Target, the [ribosomal protein bS18]-alanine N-acetyltransferase from Clostridia: MQPEDVPAVAALEAACFSEPWSEQAFLDALKQPEALMMAAIGMGNNPMGYCGIYLSADEGEITNVAVRPDHRKKGIADAILTDVLSESQKRGARTIYLEVRESNLPAQKLYEKHGFVSCGIRKNFYRKPTEHAIVMSCDLTRRISE

Starting design, a 93-residue minibinder: SIEKLLRKMEKLIDKMHEFGPERSVLYALRNFLRQIKYLYREAKKKGLLKDKKYIKEVKKYLKKIRETAKKHGGKGFDELNDVINQIEDVLLN

Predicted complex (target, then binder):
């Protein structure tokens, strides 16, 4: 994702979330070497979905996962997550974290499909409306099987 | 200890989210703190806690935390800045 993609990605973010990131927030994140932003680009250079993540050595934190509301299919979000987790592992990450609204069961199920498990709660983390976040983590090393 | 100070910083960063800044600021601050935690962990393993390159890198991320929190500041900035100062003092001794 390049700076010129930000207006379209910010518009997609605004369509998906009650507290969207601003264009400037995306630009500020792109300045950080730890940030990885992946977009699925459709016809006409239009983003269909994206995922943002901060990667720090052996850990990472997903900041955003969004798919266009009128183009939601299991395949787009699954493909983006597969690519982000694969690239994270290539860069040396062992554990990836995220937060998700307690009420967002479809997103939780998607993350569970990709190996995320609940590991905590952040009280009143979300606004508009106020809601707890479930903290989830994914172990990219699969230490239990080894 | 530096572990206690890093833990206190983490709690203060989470608390700042309650009082104003958008989630993008929270994620940026957590990112910078995660880098400091990693640098400390590796330096401790290798016996390099007094190494100038390690101290310089930690100070770089402490500066990023201070600048980001000040820009979006509010009620929690003074406490966070005090913890940053205490960490910097530990690095010098």
């Amino acid at each position: 994702m390049q700076p010129e993609d930000v207006p379209a990605v910010a518009a997609l973010e605004a369509a998906c979330f009650s507290e969207p990131w601003s264009e400037q927030a995306f630009l500020d994140a792109l300045k950080q070497p730890e940030a990885l932003m992946m977009a699925a680009i459709g016809m006409g250079n239009n983003p269909m979905g994206y995922c943002g993540i901060y990667l720090s050595a052996d850990e990472g934190e997903i900041t955003n996962v969004a798919v266009r509301p009128d183009h939601r299919k299991k395949g787009i979000a699954d493909a983006i997550l597969t690519d982000v987790l694969s690239e994270s592992q290539k860069r040396g990450a062992r554990t990836i974290y995220l937060e998700v609204r307690e009420s967002n069961l479809p997103a939780q199920k998607l993350y569970e499909k990709h190996g995320f498990v609940s590991c905590g709660i952040r009280k009143n983390f979300y606004r508009k409306p106020t809601e707890h976040a479930i903290v989830m983590s994914c172990d990219l090393t699969r230490r239990i099987s080894e | 200890s530096i572990e206690k100070l890093l833990r206190k910083m983490e709690k203060l960063i989470d608390k700042m989210h309650e009082f104003g800044p958008e989630r993008s600021v929270l994620y940026a601050l957590r990112n910078f703190l995660r880098q400091i935690k990693y640098l400390y962990r590796e330096a401790k393993k290798k016996g390099l806690l007094k190494d100038k390159k390690y101290i310089k890198e930690v100070k770089k991320y402490l500066k990023k935390i201070r600048e980001t929190a000040k820009k979006h500041g509010g009620k929690g900035f003074d406490e966070l800045n005090d913890v940053i100062n205490q960490i910097e003092d530990v690095l010098l001794n």

The site combines an acidic patch on the target's strands (Glu59, Glu61, Glu99) with the aromatic residues Trp21, Tyr54 and Phe125. Around these lie Gln32, Glu34, the stretch from Ser56 to Asp58, and the basic Arg122 and Arg127. The binder lays helix 2 across this surface, while helix 1 and the following loop reach toward target Arg122, Phe125 and Arg127, and helix 3 meets target Gln32 and Glu34.

Nothing here is measured: every structure and outcome is a computational prediction. Mutations always refer to the binder, and each variant is compared with the current lead, initially the starting design.

## Variant 1: E22R + R34V + Q35G

This combination is computed to be highly unfavorable. No reliable binding pose emerges, so there are no new contacts to inspect. In the starting design, binder Arg34 forms salt bridges with target Glu59 and Glu61, Gln35 hydrogen bonds to target Ser56, and loop residue Glu22 only grazes the surface. Valine cannot pair with acids, and glycine both removes a side chain and tends to destabilize a helix. Either could explain the result, but the three mutations cannot be separated.

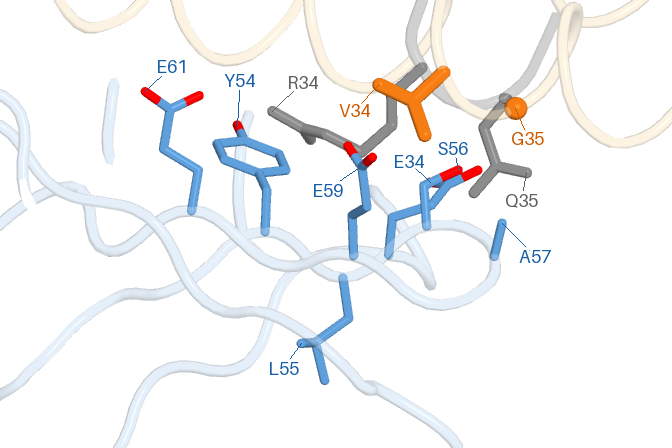
R34V and Q35G near target Glu34, Ser56, Glu59 and Glu61, with old side chains in gray, new ones in orange and target residues in blue. Throughout, dashed lines are the polar contacts of just the one model drawn; only those that persist from model to model count as bonds in the text.

## Variant 2: R23L

R23L is expected to leave affinity about unchanged. At the start of helix 2, leucine rests against target Phe125 and Tyr126 just as arginine does, although binder Tyr27 loses its contact with target Trp21. The arginine probably contributes through its hydrocarbon stem, which leucine can replace. The starting design remains the current lead.

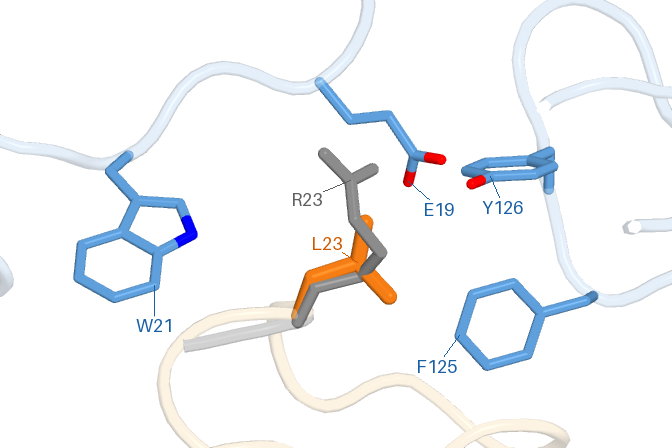
R23L beside target Glu19, Trp21, Phe125 and Tyr126.

## Variant 3: D14E + P21L + R23L

This variant is expected to be a stronger binder. On helix 1, Glu14 keeps the salt bridge that aspartate makes with target Arg122. In the loop, Pro21 hardly reaches target Arg127, whereas Leu21 hydrogen bonds to it through the backbone, perhaps because the loop can adjust once the proline ring is gone. Leu23 still covers target Phe125.

Binder His17 loses its hydrogen bond to the target's Phe125 backbone, and binder Arg34 its salt bridge with target Glu59. Since R23L alone is neutral, the gain plausibly involves the other two mutations, though neither is isolated. All three are carried forward in the new current lead.

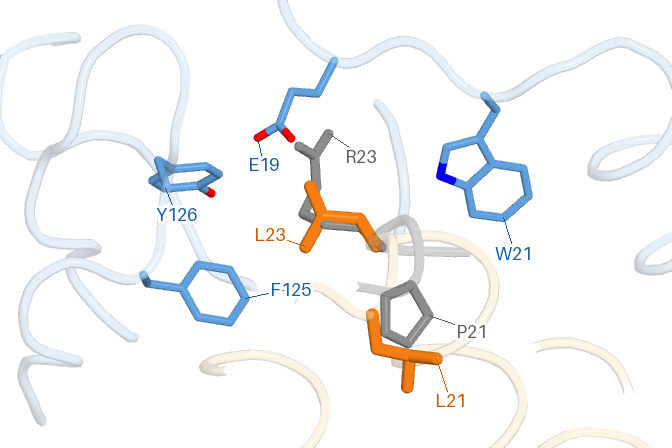
R23L and P21L with target Glu19, Trp21, Phe125 and Tyr126.

## Variant 4: G76M

By the score, G76M is level with the current lead. Neither glycine nor methionine at this loop position makes a lasting contact with the target, so the added hydrophobic side chain apparently has nothing to act on. Gly76 stays.

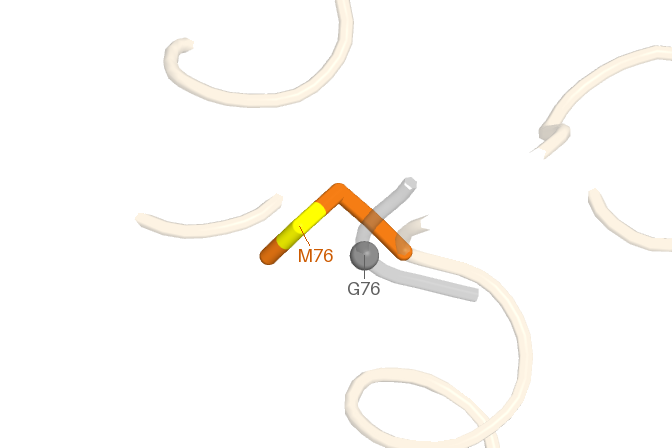
G76M, with no target residue close enough to be drawn.

## Variant 5: L21I + L26V + R34E

Together these mutations are expected to reduce affinity sharply. Binder Ile21 lacks the backbone hydrogen bond to target Arg127, and the shorter Val26 no longer reaches target Phe125. Glu34 in the binder makes a backbone hydrogen bond to target Ser56, but it gives up the salt bridge with target Glu61 and places a negative charge near target Glu59.

Binder His17 also trades its packing on target Phe125 for other contacts, and binder Asn31 loses its hydrogen bond to target Ser56. Charge repulsion is a likely contributor, though all three positions lose something. None of the mutations is kept.

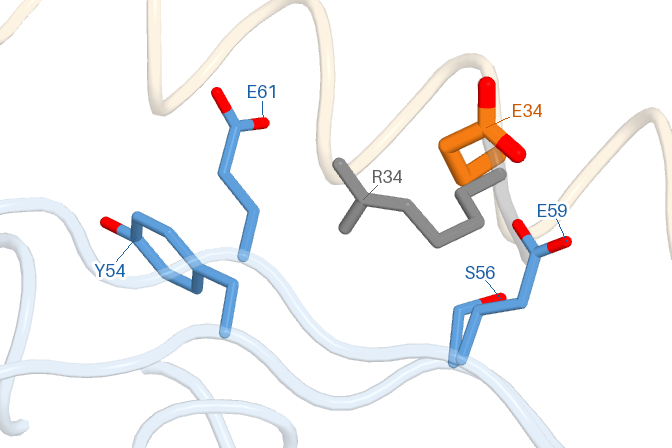
R34E among target Tyr54, Ser56, Glu59 and Glu61.

## Variant 6: L23E + S24A + K64R

This set is inferior by the score. Binder Glu23 leaves target Phe125 and only brushes target Glu19, Trp21 and Thr63. The other changes look benign: Ala24 sits on target Trp21 as serine does, and Arg64 on helix 3 keeps the hydrogen bond to target Gln32 while adding a salt bridge with target Glu34. Binder Arg34 even regains target Glu59.

The lost aromatic packing is the most plausible cost, since glutamate offers less nonpolar surface than leucine or arginine. The current lead stands.

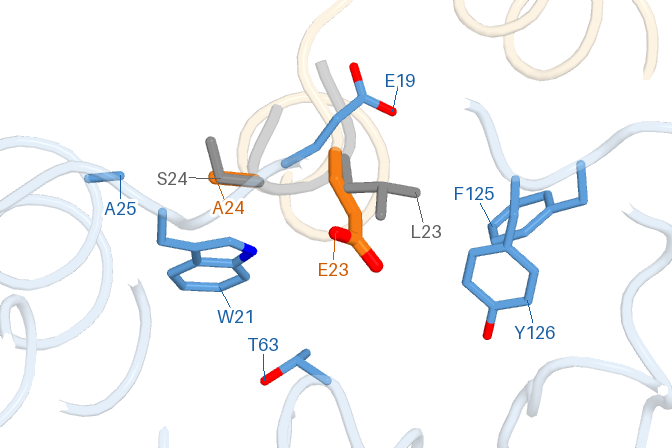
L23E and S24A near target Glu19, Trp21, Ala25 and Phe125.

## Variant 7: S24W + R30Y + Y38I

A much weaker binder is expected from these three helix 2 mutations. Two add packing: Trp24 reaches target Ala25 as well as Trp21, and Ile38 touches target Ser56 as well as Ala57. Tyr30, however, makes only a glancing contact with target Arg122, where arginine bridges target Glu61 and Glu99.

The salt bridge from binder Glu14 to target Arg122 also goes, as do the contacts of binder Asn31 with target Ser56 and binder Arg34 with target Glu59. Extra packing seems a poor exchange for charge pairing, although the bulky tryptophan could also be disturbing the fit. The variant is dropped.

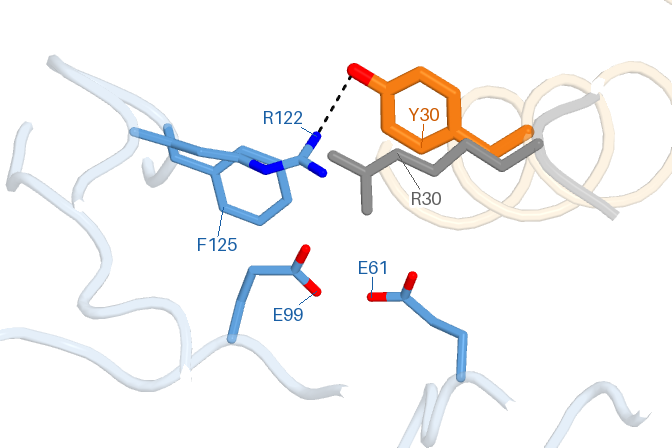
R30Y with target Glu61, Glu99, Arg122 and Phe125.

## Variant 8: I36V

I36V is computed to be neutral. Position 36 is on helix 2, but neither residue there engages the target consistently, and the loss of one methyl group appears to be tolerated. The current lead keeps Ile36.

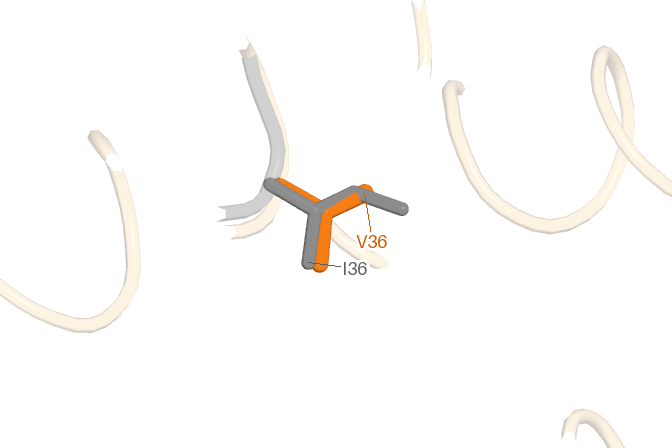
I36V, which has no target residue near enough to show.

## Variant 9: L26Q

On its own, L26Q is expected to reduce affinity. Binder Leu26 packs against target Phe125, while glutamine scarcely touches the ring. Binder His17 recovers its hydrogen bond to that residue's backbone, but this does not make up the difference. The single mutation suggests that position 26 needs a nonpolar side chain, and the lost contact with valine in variant 5 suggests that reach matters too. Leu26 is retained.

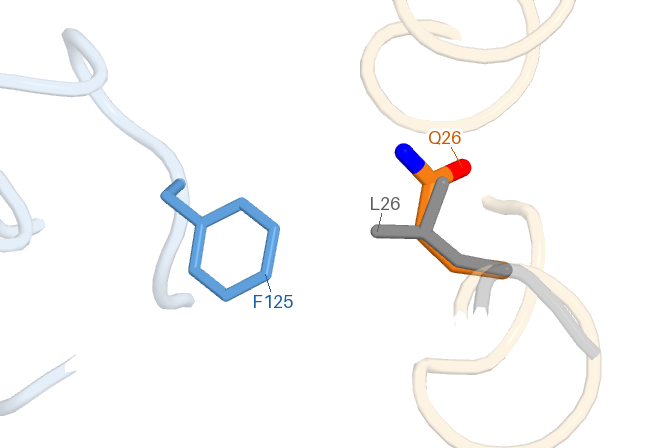
L26Q next to target Phe125.

## Variant 10: E14D + Y27E + R41K

The computed effect of this trio is unfavorable. Binder Tyr27 packs against target Trp21, Tyr54, Glu61 and Thr63 and hydrogen bonds to target Glu99. Glutamate there still touches Trp21 and Thr63, and hydrogen bonds to the former, but it loses Tyr54 and brings its charge close to both acids.

The shorter binder residues Asp14 and Lys41 also fail to keep the salt bridges with target Arg122 and Asp58, respectively. Aspartate does make that bridge in the starting design, so its reach seems to depend on context. With several losses at once, no single cause can be assigned, and the current lead is unchanged.

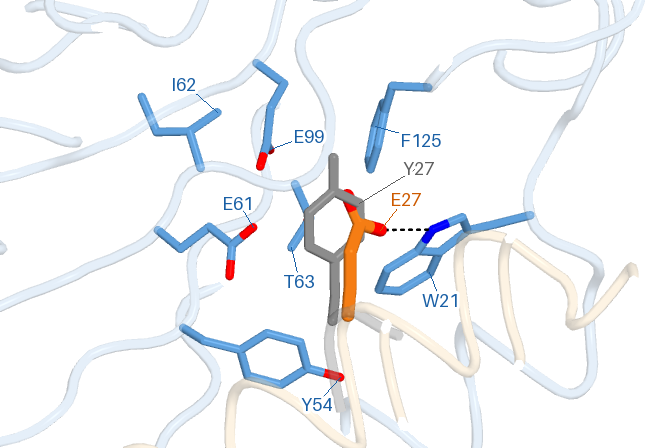
Y27E surrounded by target Trp21, Tyr54, Glu61, Thr63 and Glu99.

## Variant 11: K71R

No real change in affinity is expected from K71R. On helix 3, arginine forms a salt bridge with target Asp28, which lysine only skims. An ion pair at the edge of an interface may gain little because water competes for both charges. The mutation is not adopted.

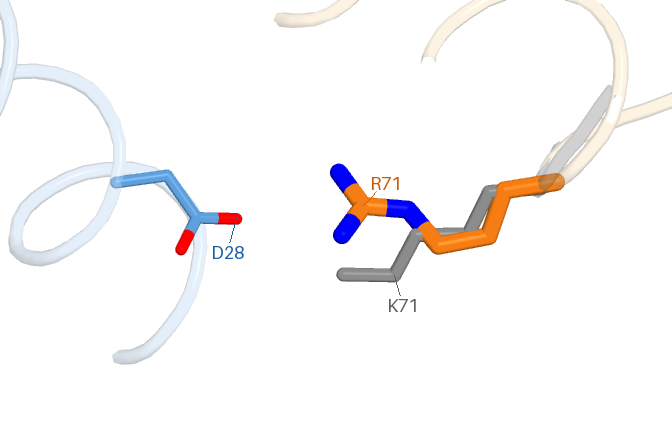
K71R and target Asp28.

## Variant 12: L21V + A28V + R34H

By the score, this variant is far inferior. Binder His34 hydrogen bonds to target Ser56 and Glu59, but the salt bridge with target Glu61 is gone, as might be expected of a shorter, mostly neutral side chain. Val21 barely reaches target Arg127, echoing the other beta-branched residue tried there, isoleucine.

Binder Val28 gains packing on target Tyr54. Nearby, binder Asn31 exchanges its hydrogen bonds to target Glu34 and Ser56 for one to the target's Leu55 backbone, and binder Phe32 leaves target Gln32, which hints at a shift of helix 2. All three mutations are discarded.

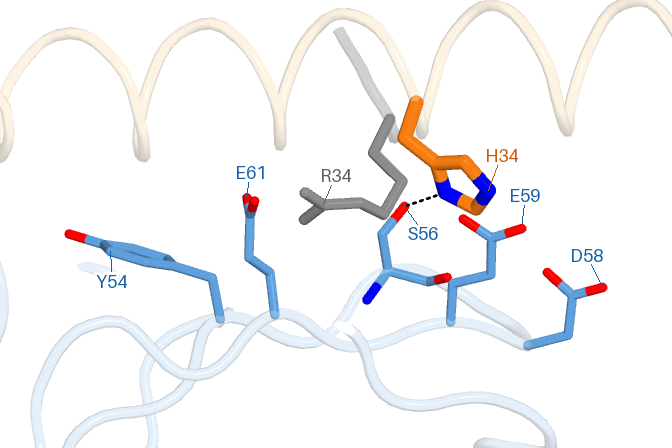
R34H near target Tyr54, Ser56, Asp58, Glu59 and Glu61.

## Variant 13: L23R

Restoring the original arginine is computed to make little difference. Binder Arg23 packs on target Phe125 and Tyr126 and hydrogen bonds to the target's Glu19 backbone, while binder Tyr27 loses its hydrogen bond to target Glu99. As in variant 2, either residue seems able to cover the aromatic ring. Leu23 stays in the current lead.

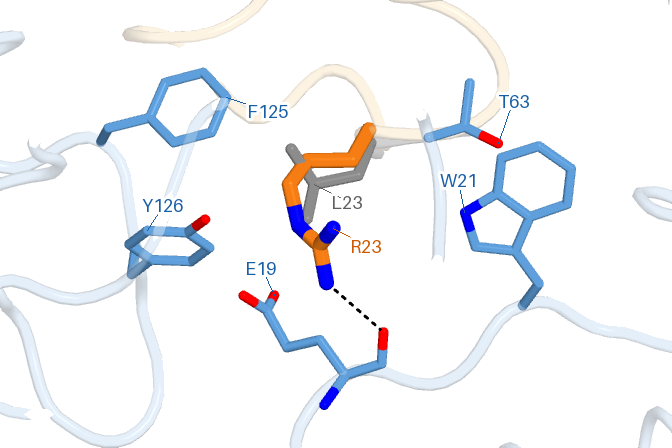
L23R alongside target Glu19, Trp21, Phe125 and Tyr126.

## Variant 14: E14A + H17Y + Q35K

This variant is expected to bind about as well as the current lead. Binder Ala14 gives up the salt bridge with target Arg122, and Lys35 largely loses glutamine's contacts with target Glu34 and Ser56. Tyr17 keeps histidine's contacts, adds packing on target Arg127 and hydrogen bonds to the target's Phe125 backbone. The gains may offset the losses, or all may be small. Nothing is carried forward.

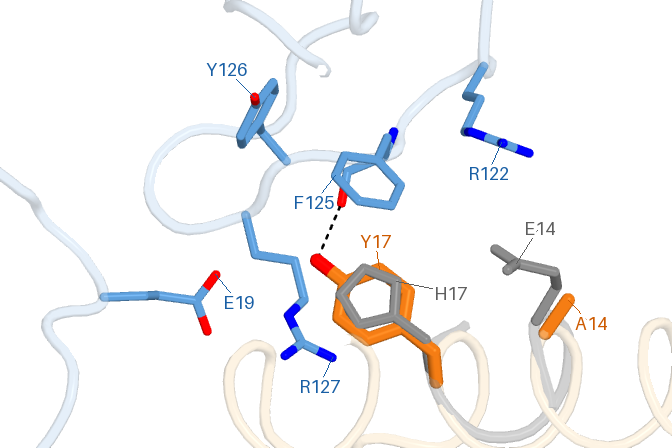
H17Y and E14A with target Arg122, Phe125, Tyr126 and Arg127.

## Variant 15: H17E

H17E is computed to be unfavorable. Binder Glu17 retains the packing on target Phe125 and the backbone hydrogen bond to target Arg127, and adds a salt bridge with that arginine. Binder Arg34 also regains its bridge with target Glu59. These contacts do not explain the decline, though a ring may simply suit Phe125 better than a carboxylate does. His17 remains.

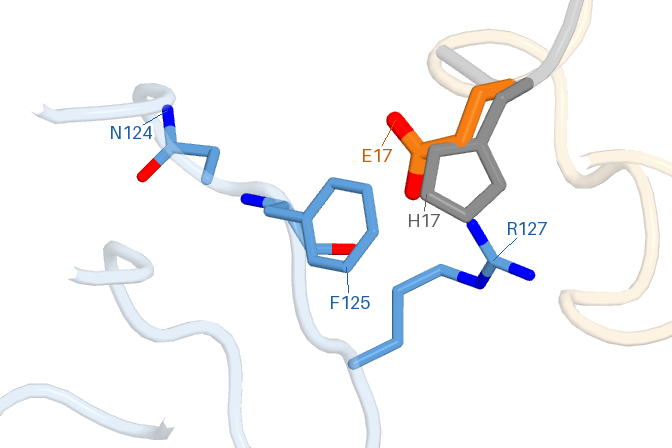
H17E beside target Asn124, Phe125 and Arg127.

## Variant 16: S24D + N31S + T68V

These mutations are expected to give a weaker binder. Binder Ser31 still contacts target Tyr54 and Ser56, but lacks asparagine's hydrogen bond and packing with target Glu34. Binder Gln35 stops packing on that residue too. Asp24 touches target Trp21 and Ala25, and position 68 stays clear of the target. A looser hold on target Glu34 is a reasonable explanation, although a charge against the tryptophan could also be costly. The current lead is kept.

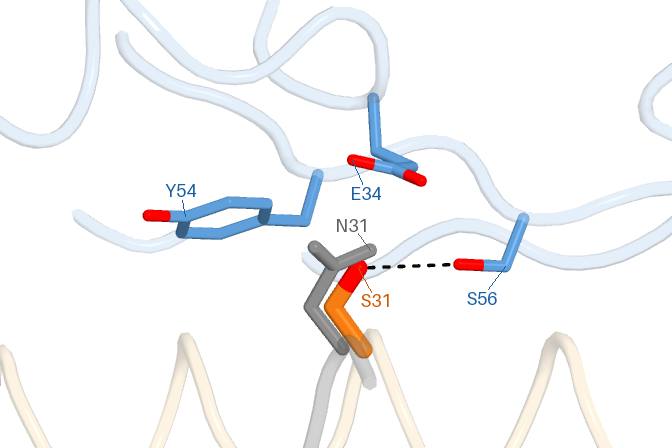
N31S with target Glu34, Tyr54 and Ser56.

## Variant 17: Q35M

Q35M is expected to enhance affinity. Binder Met35 gives up glutamine's hydrogen bond to target Glu34, but keeps the packing on target Glu34 and Ser56 and extends it to target Ala57. Binder Arg34 loses its packing on target Glu59. A flexible, uncharged and nonpolar side chain appears to fit this spot better than an amide, while the charged lysine in variant 14 hardly engages it. The mutation is kept.

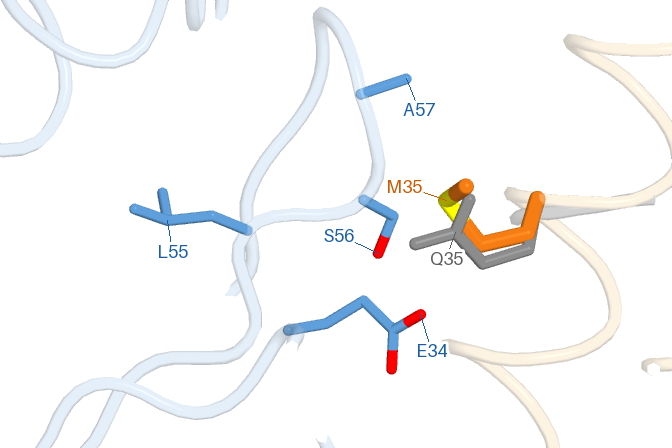
Q35M against target Glu34, Leu55, Ser56 and Ala57.

## The final design

The best design overall is variant 17, carrying D14E + P21L + R23L + Q35M. It is far superior to the starting design by the score, and its interface is predicted with confidence.

Final sequence: SIEKLLRKMEKLIEKMHEFGLELSVLYALRNFLRMIKYLYREAKKKGLLKDKKYIKEVKKYLKKIRETAKKHGGKGFDELNDVINQIEDVLLN

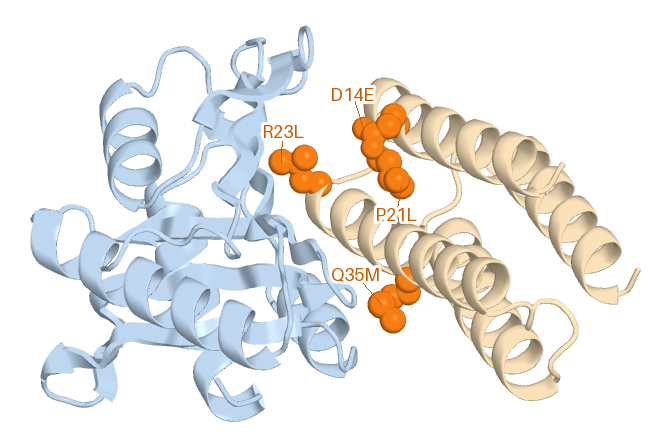
The whole final complex, with the target in pale blue, the binder in pale orange and the side chains that differ from the start as orange spheres.

## What this target wants

The predictions favor a binder whose helix 2 presents long, positive side chains to the acidic patch: Arg30 to target Glu61 and Glu99, and Arg34 to target Glu61. Every variant replacing either arginine fares much worse, though always with other mutations present. Binder Tyr27 spans target Trp21 and Tyr54, Asn31 hydrogen bonds to target Glu34 and Ser56, and Arg41 pairs with target Asp58.

Around that center, the predictions favor nonpolar packing, with the clearest single-mutation support for Leu26 on target Phe125 and Met35 against target Glu34, Ser56 and Ala57. Leucine or arginine at binder position 23 and a ring at 17 also suit Phe125. Leu21 supports a backbone hydrogen bond to target Arg127, while Glu14's bridge to target Arg122 may be less essential.

The predictions argue against acids at binder positions 17, 23, 27 and 34, a polar or shorter residue at 26, and probably beta-branching at 21. An added salt bridge alone is no guarantee of better predicted affinity, and the mutations tried at noncontacting positions 36 and 76 bring no computed gain.